Fitting an antibody Fv to a MoaF-like domain

The chemical problem at this site was to cover a sheet rich in aromatic and aliphatic side chains while also satisfying the polar groups and exposed loop backbone around it. The target was a MoaF-like domain-containing protein from Actinomycetes. All structures and binding effects here were computed, and none were measured.

Target sequence: MTGNGFAPPPQNDKIGGPSTTELAGTVIEYTYSTGNRYRMEFDPQTLTFHLLEGSAPPHTVTLPYRARLIRCELYLVTWIVKPGIHVTLLVDLAERLVHVSAMMPPNQWEFFDLGHISVVQLPEESHL

Starting Fv: VH: QVQLVQSGAEVKKPGSSVKVSCKASGGTLSDSFISWVRQAPGQGLEWMGGILVDFGATNYAQKFQGRVTITADESTSTAYMELSSLRSEDTAVYYCARALFFLEFLLPYFDVWGQGTLVTVSS VL: AIRMTQSPSSVSASVGDRVTITCRASQGINYSVAWYQQKPGRAPKLLISTAFILQSGVPSRFSGGGSGRGFTLTISSLQLEDFATYYCQQYFRIPLTFGQGTKVEIK

In silico complex, binder last:
């Protein structure tokens, strides 16, 4: 058995710049065009997303992630759900949008969608 | 490809229970939303409920809440539907069906169906 | 629960006819509609997902359309094997619901 154990590569600061954990403590809620509404909570090393309402029973997933700050309030976030399922999310807090691209293994189906952010909770906003 | 093979037809008395099995052949139930859909004679399709197998998370249609229990056993790749307090109007063909692919992007349309199990409730 | 209303309840048609079946949702459901074909004594067969995406192995004479609340299934040139009952299904929100069905029968 050969597993394609897909670990994140080491940081490569010549391409894309250094990673960040500054999303830690941020909570966003957003809805895709499918109508599925999620809450995403960022910790320094992991993110947790919850399906709050949609086409399936509510459930929760916690996974490690990587993020890069592209510019103020705009983050590139990526995680691996399981071997063969890779998610890339562009979190635009300024425009209140998430842009998602994910590749799904059975038929290499691409999920490519736009979510509208309805809730933003930032660590500084939470403490004031 | 995955096939869903259901247990055989059953004749039941009112007030009893029935448990129908749905076994995956040529694959597993992992990464699946397994639903149960029934069809009374001459009638349309009626969703009863479903289970996200990897999470054990269930949802049931209001009409069946309290009478239906849907479970899955990943070690045997088998899902089950148990309907209790049977009445004559529960006479129907019961189908299990699989929604292709589900994690945070589940779209539960059903690409694989079992052959159906006739349950007859008569006194 | 989101109600799915199909029309017509039945249609009599001849081989070669164009048949259109309509499905209306009680609320907006974007593109979250599937269409199924069912022949007597058989399990349903998935034809279309996402309102318009034809499933592998389904003849190209089948097509889907619509968004929001109104959806259609069209058979451009009816064949003998197409005489069956057709169901729409929403998958925008649990509980999942089906239309009541449309029987396409030989004239």
């Amino acid at each position: 058995m050969t597993g394609n154990g897909f670990a994140p590569p080491p940081q490569n600061d010549k391409i894309g710049g250094p990673s960040t954990t500054e999303l830690a403590g941020t909570v966003i809620e957003y809805t895709y065009s499918t109508g599925n509404r999620y809450r995403m909570e960022f910790d320094p090393q992991t993110l947790t997303f919850h399906l709050l309402e949609g086409s399936a029973p509510p459930h929760t997933v916690t996974l490690p992630y990587r993020a890069r700050l592209i510019r103020c309030e705009l983050y590139l976030v990526t995680w691996i759900v399981k071997p063969g399922i890779h998610v890339t999310l562009l979190v635009d807090l300024a425009e209140r949008l998430v842009h998602v691209s994910a590749m799904m293994p059975p038929n290499q189906w691409e999920f490519f969608d736009l979510g509208h952010i309805s809730v933003v909770q930032l660590p500084e906003e939470s403490h004031l | 490809q995955v096939q869903l093979v259901q247990s055989g037809a059953e004749v039941k008395k009112p007030g009893s229970s029935v448990k129908v099995s749905c076994k995956a052949s040529g694959g597993t139930l992992s990464d699946s939303f397994i639903s149960w859909v029934r069809q009374a004679p001459g009638q349309g399709l009626e969703w009863m409920g479903g289970i996200l197998v990897d999470f054990g998370a269930t949802n049931y249609a209001q009409k069946f809440q309290g009478r239906v229990t849907i479970t899955a056993d990943e070690s045997t790749s088998t899902a089950y539907m148990e309907l209790s307090s049977l009445r004559s109007e529960d006479t129907a063909v019961y189908y299990c069906a699989r929604a292709l692919f589900f994690l945070e992007f589940l779209l539960p349309y059903f690409d694989v169906w079992g052959q159906g199990t006739l349950v007859t409730v008569s006194s | 629960a989101i109600r799915m209303t199909q029309s017509p309840s039945s249609v009599s048609a001849s081989v070669g006819d164009r048949v259109t079946i309509t499905c209306r949702a009680s609320q907006g459901i974007n593109y979250s509609v599937a269409w199924y074909q069912q022949k007597p004594g058989r399990a349903p067969k998935l034809l279309i997902s996402t309102a318009f995406i034809l499933q592998s192995g389904v003849p190209s004479r089948f097509s889907g359309g619509g968004s929001g609340r109104g959806f259609t299934l069209t058979i451009s040139s009816l064949q003998l094997e197409d005489f069956a009952t057709y169901y729409c299904q929403q998958y925008f929100r649990i509980p999942l619901t089906f239309g009541q069905g449309t029987k396409v029968e030989i004239k």

Numbering runs sequentially along each chain, not by an antibody scheme. Binder residues are marked VH or VL, and all others are the target's. Each mutant was made from the current lead and compared with it.

The first mutant paired VH F105W with VL R93S. VH Phe105, in CDR-H3, sat against Val87, Val100, Ala102, Met104 and Phe111, while VL Arg93, in CDR-L3, formed a salt bridge with Glu53 and hydrogen bonded to the Gly35 backbone. Against the target, this mutant was predicted to perform worse than the starting design. The tryptophan reached Tyr32 but left Val87 and Ala102, and the serine lost both polar bonds. Either change could have been responsible.

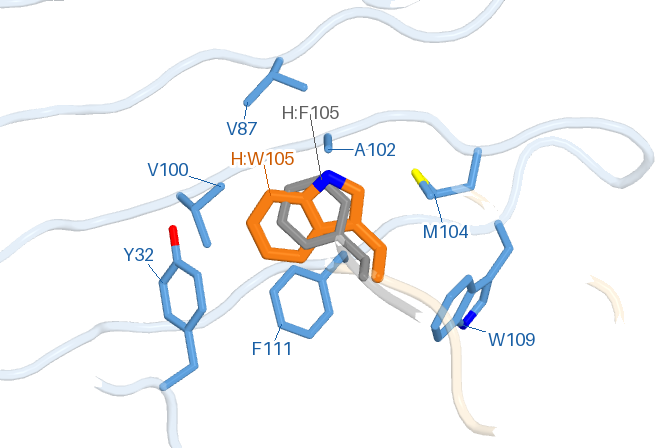
VH F105W among target Tyr32, Val87, Val100, Ala102, Met104 and Phe111, with the old side chain gray, the new one orange and the target blue. Only one of the repeated predictions is pictured each time, with dashes for its possible hydrogen bonds; the text counts only contacts that most of the models share.

Next came VH L107I with VL F92Y. The leucine lay against Trp109, and the phenylalanine against Thr34 and Gly35. The modelled hold on the target was essentially unchanged. The tyrosine kept the same partners, while the isoleucine made no lasting contact, suggesting that the touch on Trp109 mattered little here.

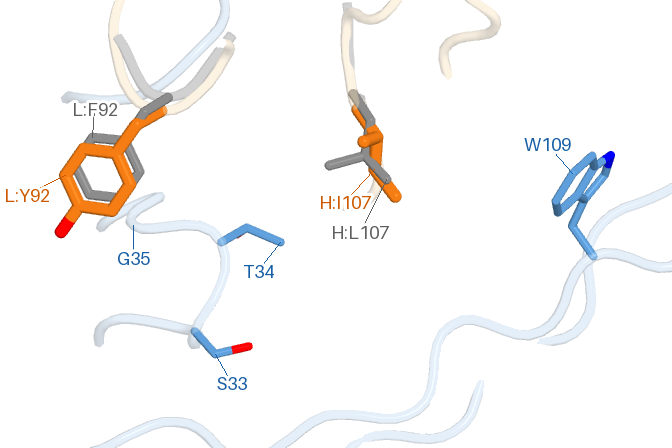
VL F92Y and VH L107I with target Ser33, Thr34, Gly35 and Trp109.

VH N59F replaced a CDR-H2 asparagine resting on Pro57. This mutant was expected to keep roughly the lead's affinity. The ring also rested on Pro57, so its extra surface apparently found nothing new to cover.

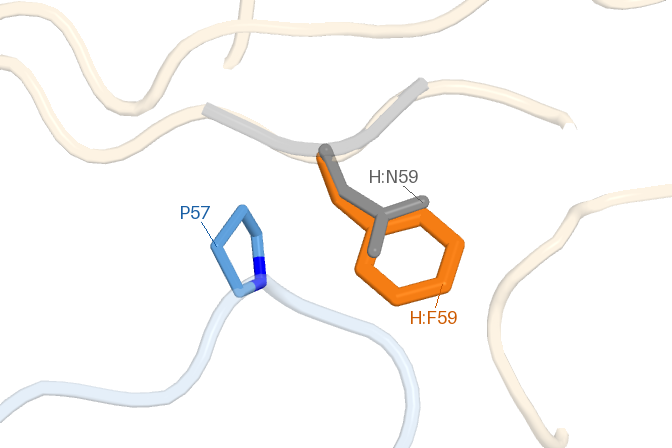
VH N59F beside target Pro57.

Another mutant combined VH L103V, VH F105L and VL R93K. The old residues contacted Val81, the hydrophobic patch around Met104, and the Gly35 and Glu53 edge, respectively. By prediction, it probably bound about equally well. The valine added Phe49 and Val61, the leucine kept only Met104 and Phe111, and the lysine preserved the salt bridge but not the backbone bond. Gains and losses may have cancelled.

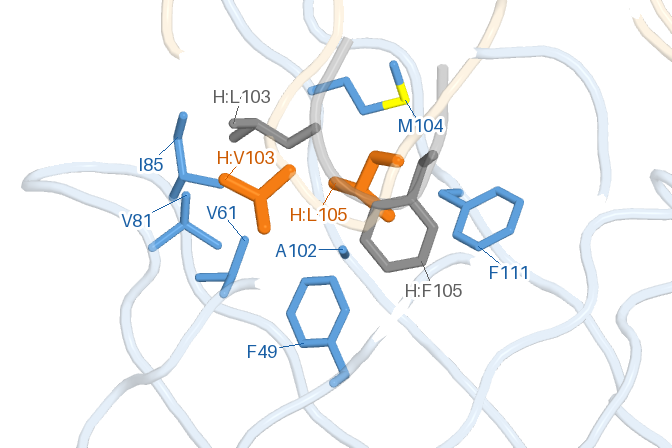
VH F105L and L103V with target Phe49, Val61, Val81, Met104 and Phe111.

VL R93E reversed the charge of the arginine paired with Glu53. The computed consequence for complex formation was a loss. The glutamate only grazed Gly54 and Ser55, and a new hydrogen bond from VH Glu104 to Tyr32 did not compensate. Taken with the serine and lysine mutants, this suggested that Glu53 needed a positive partner.

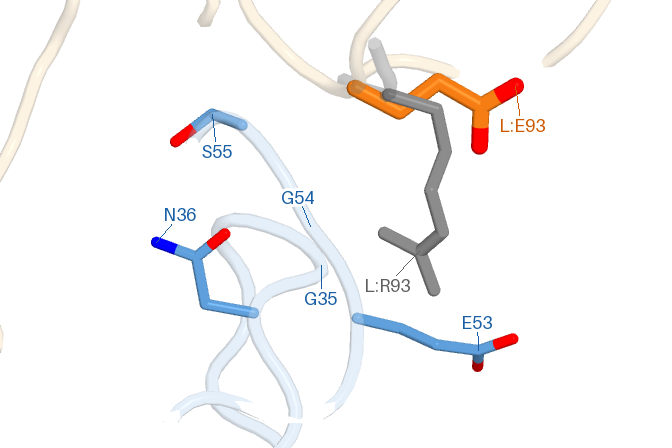
VL R93E near target Gly35, Glu53, Gly54 and Ser55.

VH D31R, VH L52R and VL S32I were then tried together. The CDR-H1 aspartate had a salt bridge to Lys82, the leucine covered Ala56, Pro57 and His59, and the serine brushed Thr34. Predicted binding went down sharply. No reliable placement on the target emerged, so there were no contacts to interpret. Repulsion from Lys82 and a buried charge near Pro57 were plausible causes, but neither was isolated.

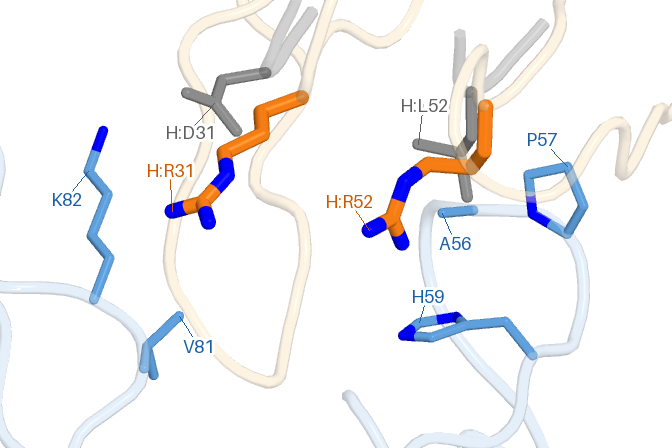
VH L52R and D31R with target Ala56, Pro57, His59, Val81 and Lys82.

VH D31W changed the same Lys82 partner, alongside VH L106Q, where the leucine touched Ala56 and bonded through its backbone to Ser55. This mutant performed on par with the current lead in the prediction. The tryptophan traded the salt bridge for packing on Val81 and Lys82, and the glutamine kept the old contacts while adding a hydrogen bond to His59. That salt bridge seemed replaceable, at least in this combination.

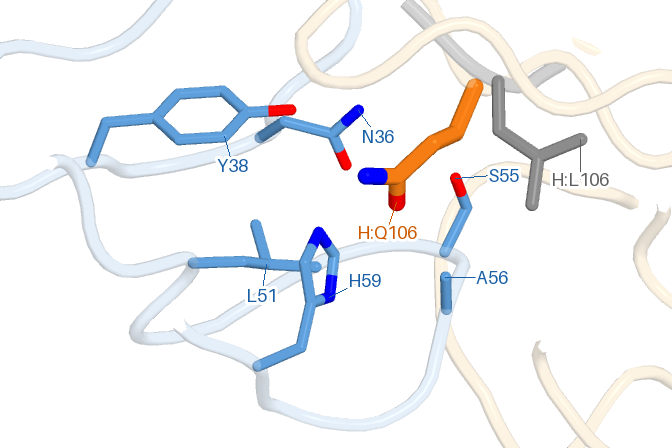
VH L106Q with target Asn36, Tyr38, Ser55, Ala56 and His59.

VH L106P altered that leucine beside Ser55 and Ala56 on its own. The predicted hold tightened, and this mutant became the current lead. The proline retained both contacts and added Asn36. Nearby, VH Leu103 gained a backbone hydrogen bond to His59 and VH Glu104 reached Trp79, while VL Asn30 gained a bond to Ser33. Proline restricts the backbone, so it may have held CDR-H3 in a shape that suited the site.

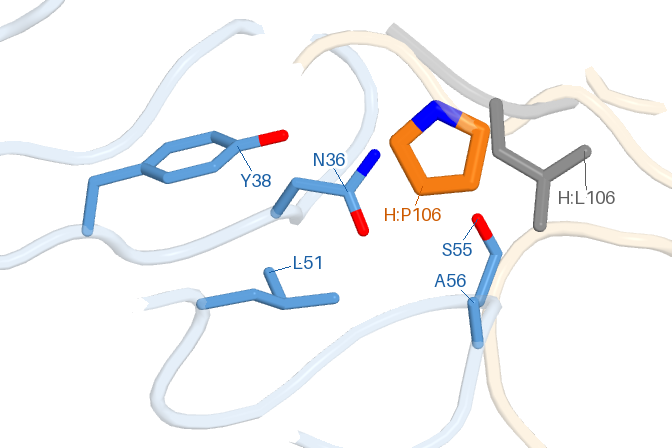
VH L106P with target Asn36, Tyr38, Leu51, Ser55 and Ala56.

VH D54E lengthened a CDR-H2 aspartate that had no consistent target contact. Affinity was expected to stay about level. The glutamate only just reached Lys82, apparently too loosely to help, and the mutation was not kept.

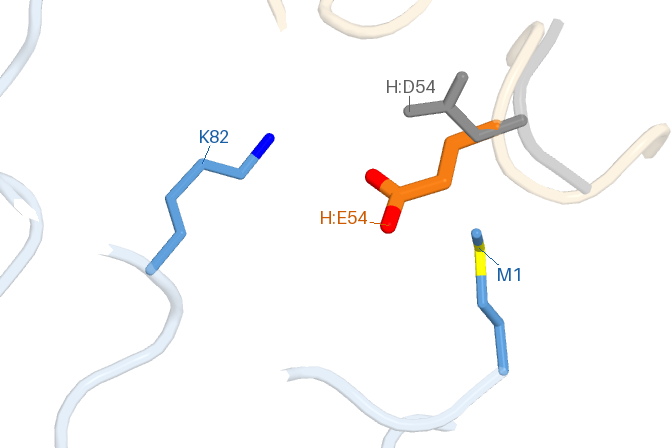
VH D54E with target Met1 and Lys82.

VH F102D came with VH L107M. The phenylalanine lay on Ile85, Met104 and Pro105, and in this lead the leucine merely skimmed Thr34 and Ser55. The modelled mutant probably bound better, and both mutations were carried forward. The aspartate stayed against Ile85 and Met104, the methionine reached Trp109, and VH Glu104 picked up Val81. A flexible methionine suits an indole face, but the contacts did not explain why losing the phenyl ring was acceptable, and neither mutation could be credited alone.

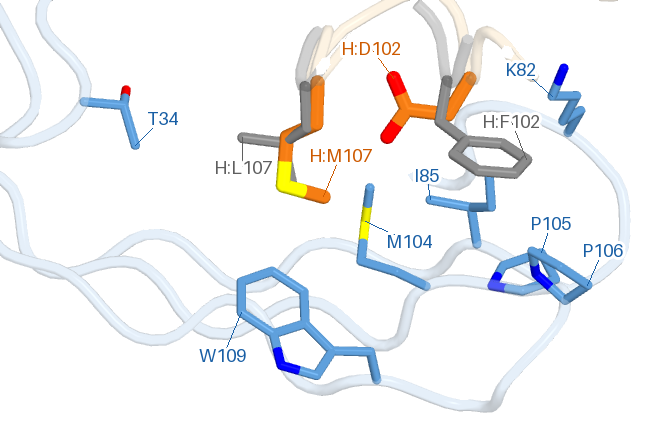
VH F102D and L107M with target Ile85, Met104, Pro105 and Trp109.

VH Y109W enlarged a CDR-H3 tyrosine that made no steady contact with the target. The predicted effect on complex formation was a loss. The new ring found no partner either, and VH Glu104 slipped off Val81. The bulkier residue may have disturbed the loop indirectly.

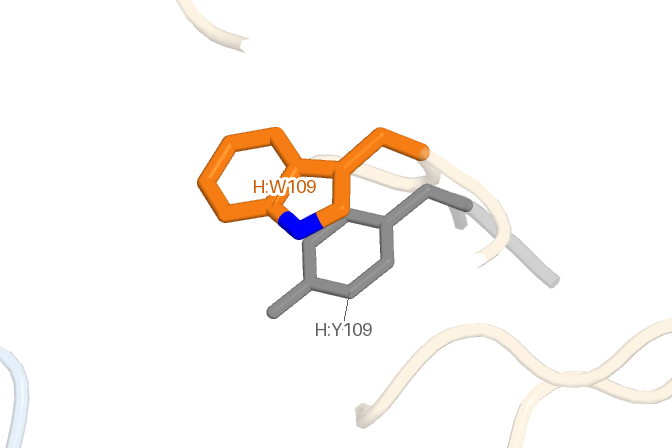
VH Y109W, with no target residue close enough to be drawn.

VL I53L swapped a CDR-L2 isoleucine touching the target's Trp109. Computed binding stayed put. The leucine made the same contact, suggesting that branching mattered little there.

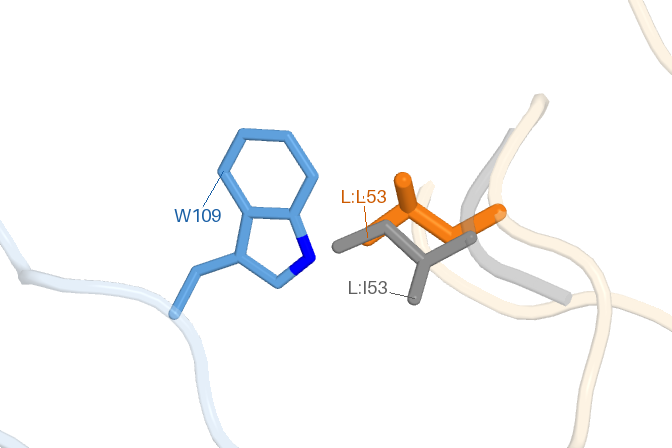
VL I53L beside target Trp109.

VH L52I and F55L were combined with VH Y109W. The leucine covered Ala56, Pro57 and His59, the phenylalanine touched His59 and Val61, and the tyrosine was clear of the target. Predicted performance was on par with the current lead. The isoleucine gave up Ala56 and the new leucine gave up Val61, while the tryptophan now met the target's Trp109. VH Phe101 gained Ala56, VH Leu103 gained Lys82, and VH Asp54 formed a salt bridge with that lysine. The CDR-H2 changes may have offset a cost from the tryptophan.

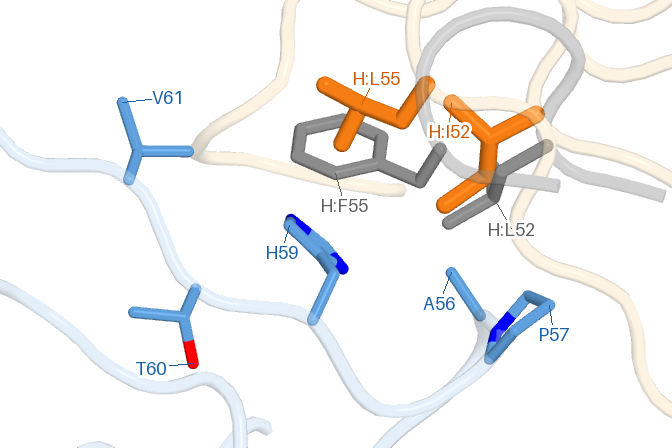
VH L52I and F55L with target Ala56, Pro57, His59 and Val61.

VH P106D replaced the proline that touched Ala56 and bonded to Ser55. This was predicted to loosen the hold. The aspartate kept both contacts, but VH Leu100 lost the target's Pro106 and VL Ile94 lost Ser55. Since leucine and glutamine had seemed interchangeable here, and proline better, the likely costs were lost rigidity and a poorly accommodated charge.

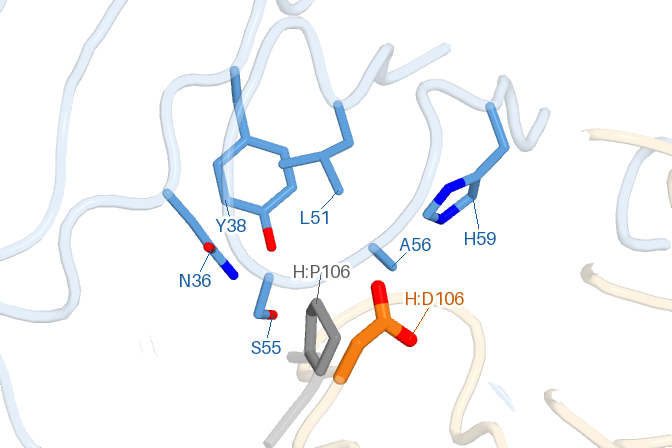
VH P106D with target Asn36, Tyr38, Ser55, Ala56 and His59.

VH L52I and F55L, at the positions covering Ala56, Pro57, His59 and Val61, were also tried with VH D54E, where the aspartate had no stable partner. This mutant was expected to gain affinity, and it became the lead. The glutamate formed a salt bridge with Lys82 as VH Asp31 lost its own. Ala56 and Val61 were again released by CDR-H2, while VH Phe101 and Leu103 again gained Ala56 and Lys82. D54E alone had been neutral in an earlier lead, so its reshaped neighbours may have helped it reach the lysine.

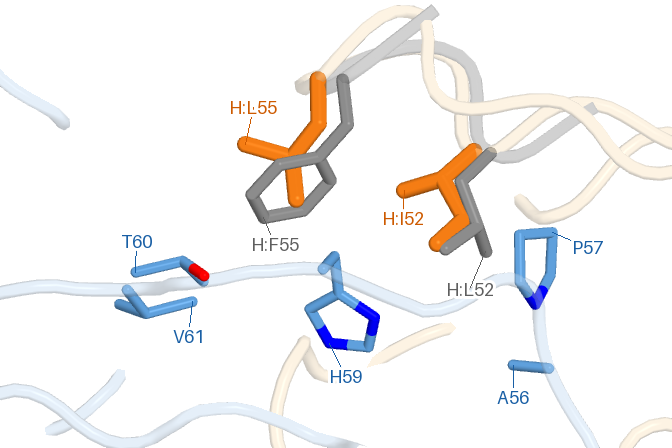
VH L52I and F55L beside target Ala56, Pro57, His59, Thr60 and Val61.

That mutant was the best overall, with a confidently modelled interface and far better predicted binding than the start. It carried VH L52I, D54E, F55L, F102D, L106P and L107M, with VL unchanged.

Final Fv: VH: QVQLVQSGAEVKKPGSSVKVSCKASGGTLSDSFISWVRQAPGQGLEWMGGIIVELGATNYAQKFQGRVTITADESTSTAYMELSSLRSEDTAVYYCARALFDLEFPMPYFDVWGQGTLVTVSS VL: AIRMTQSPSSVSASVGDRVTITCRASQGINYSVAWYQQKPGRAPKLLISTAFILQSGVPSRFSGGGSGRGFTLTISSLQLEDFATYYCQQYFRIPLTFGQGTKVEIK

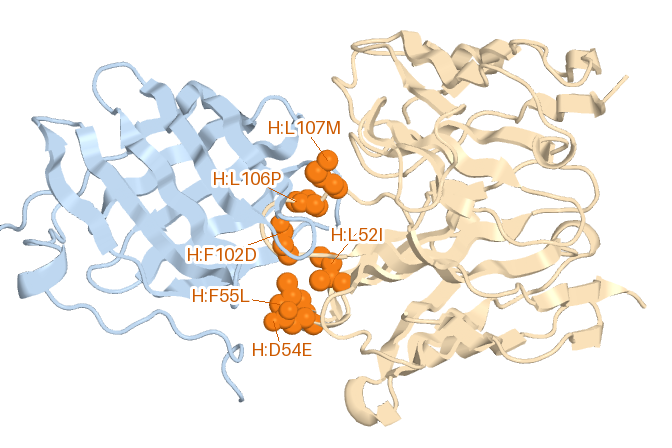
The whole final complex, with the target pale blue, the binder pale orange and the mutated side chains as orange spheres.

Overall, the predictions favored an interface carried by CDR-H3, with phenylalanine at VH 105 on the patch around Val100, Met104 and Phe111, VH Glu104 hydrogen bonded to Tyr38 and Trp79, and a rigid proline at VH 106 beside Ser55. They favored aspartate at VH 102 together with methionine at VH 107, the latter against Trp109. Around that core, they preferred a positive side chain at VL 93 for Glu53, and aliphatic residues at VH 52 and 55 near Pro57 and His59, combined with glutamate at VH 54 for Lys82. They argued against an acid at VL 93 or VH 106, tryptophan alone at VH 109, and the combinations that put tryptophan at VH 105 with serine at VL 93, or arginines at VH 31 and 52 with isoleucine at VL 32.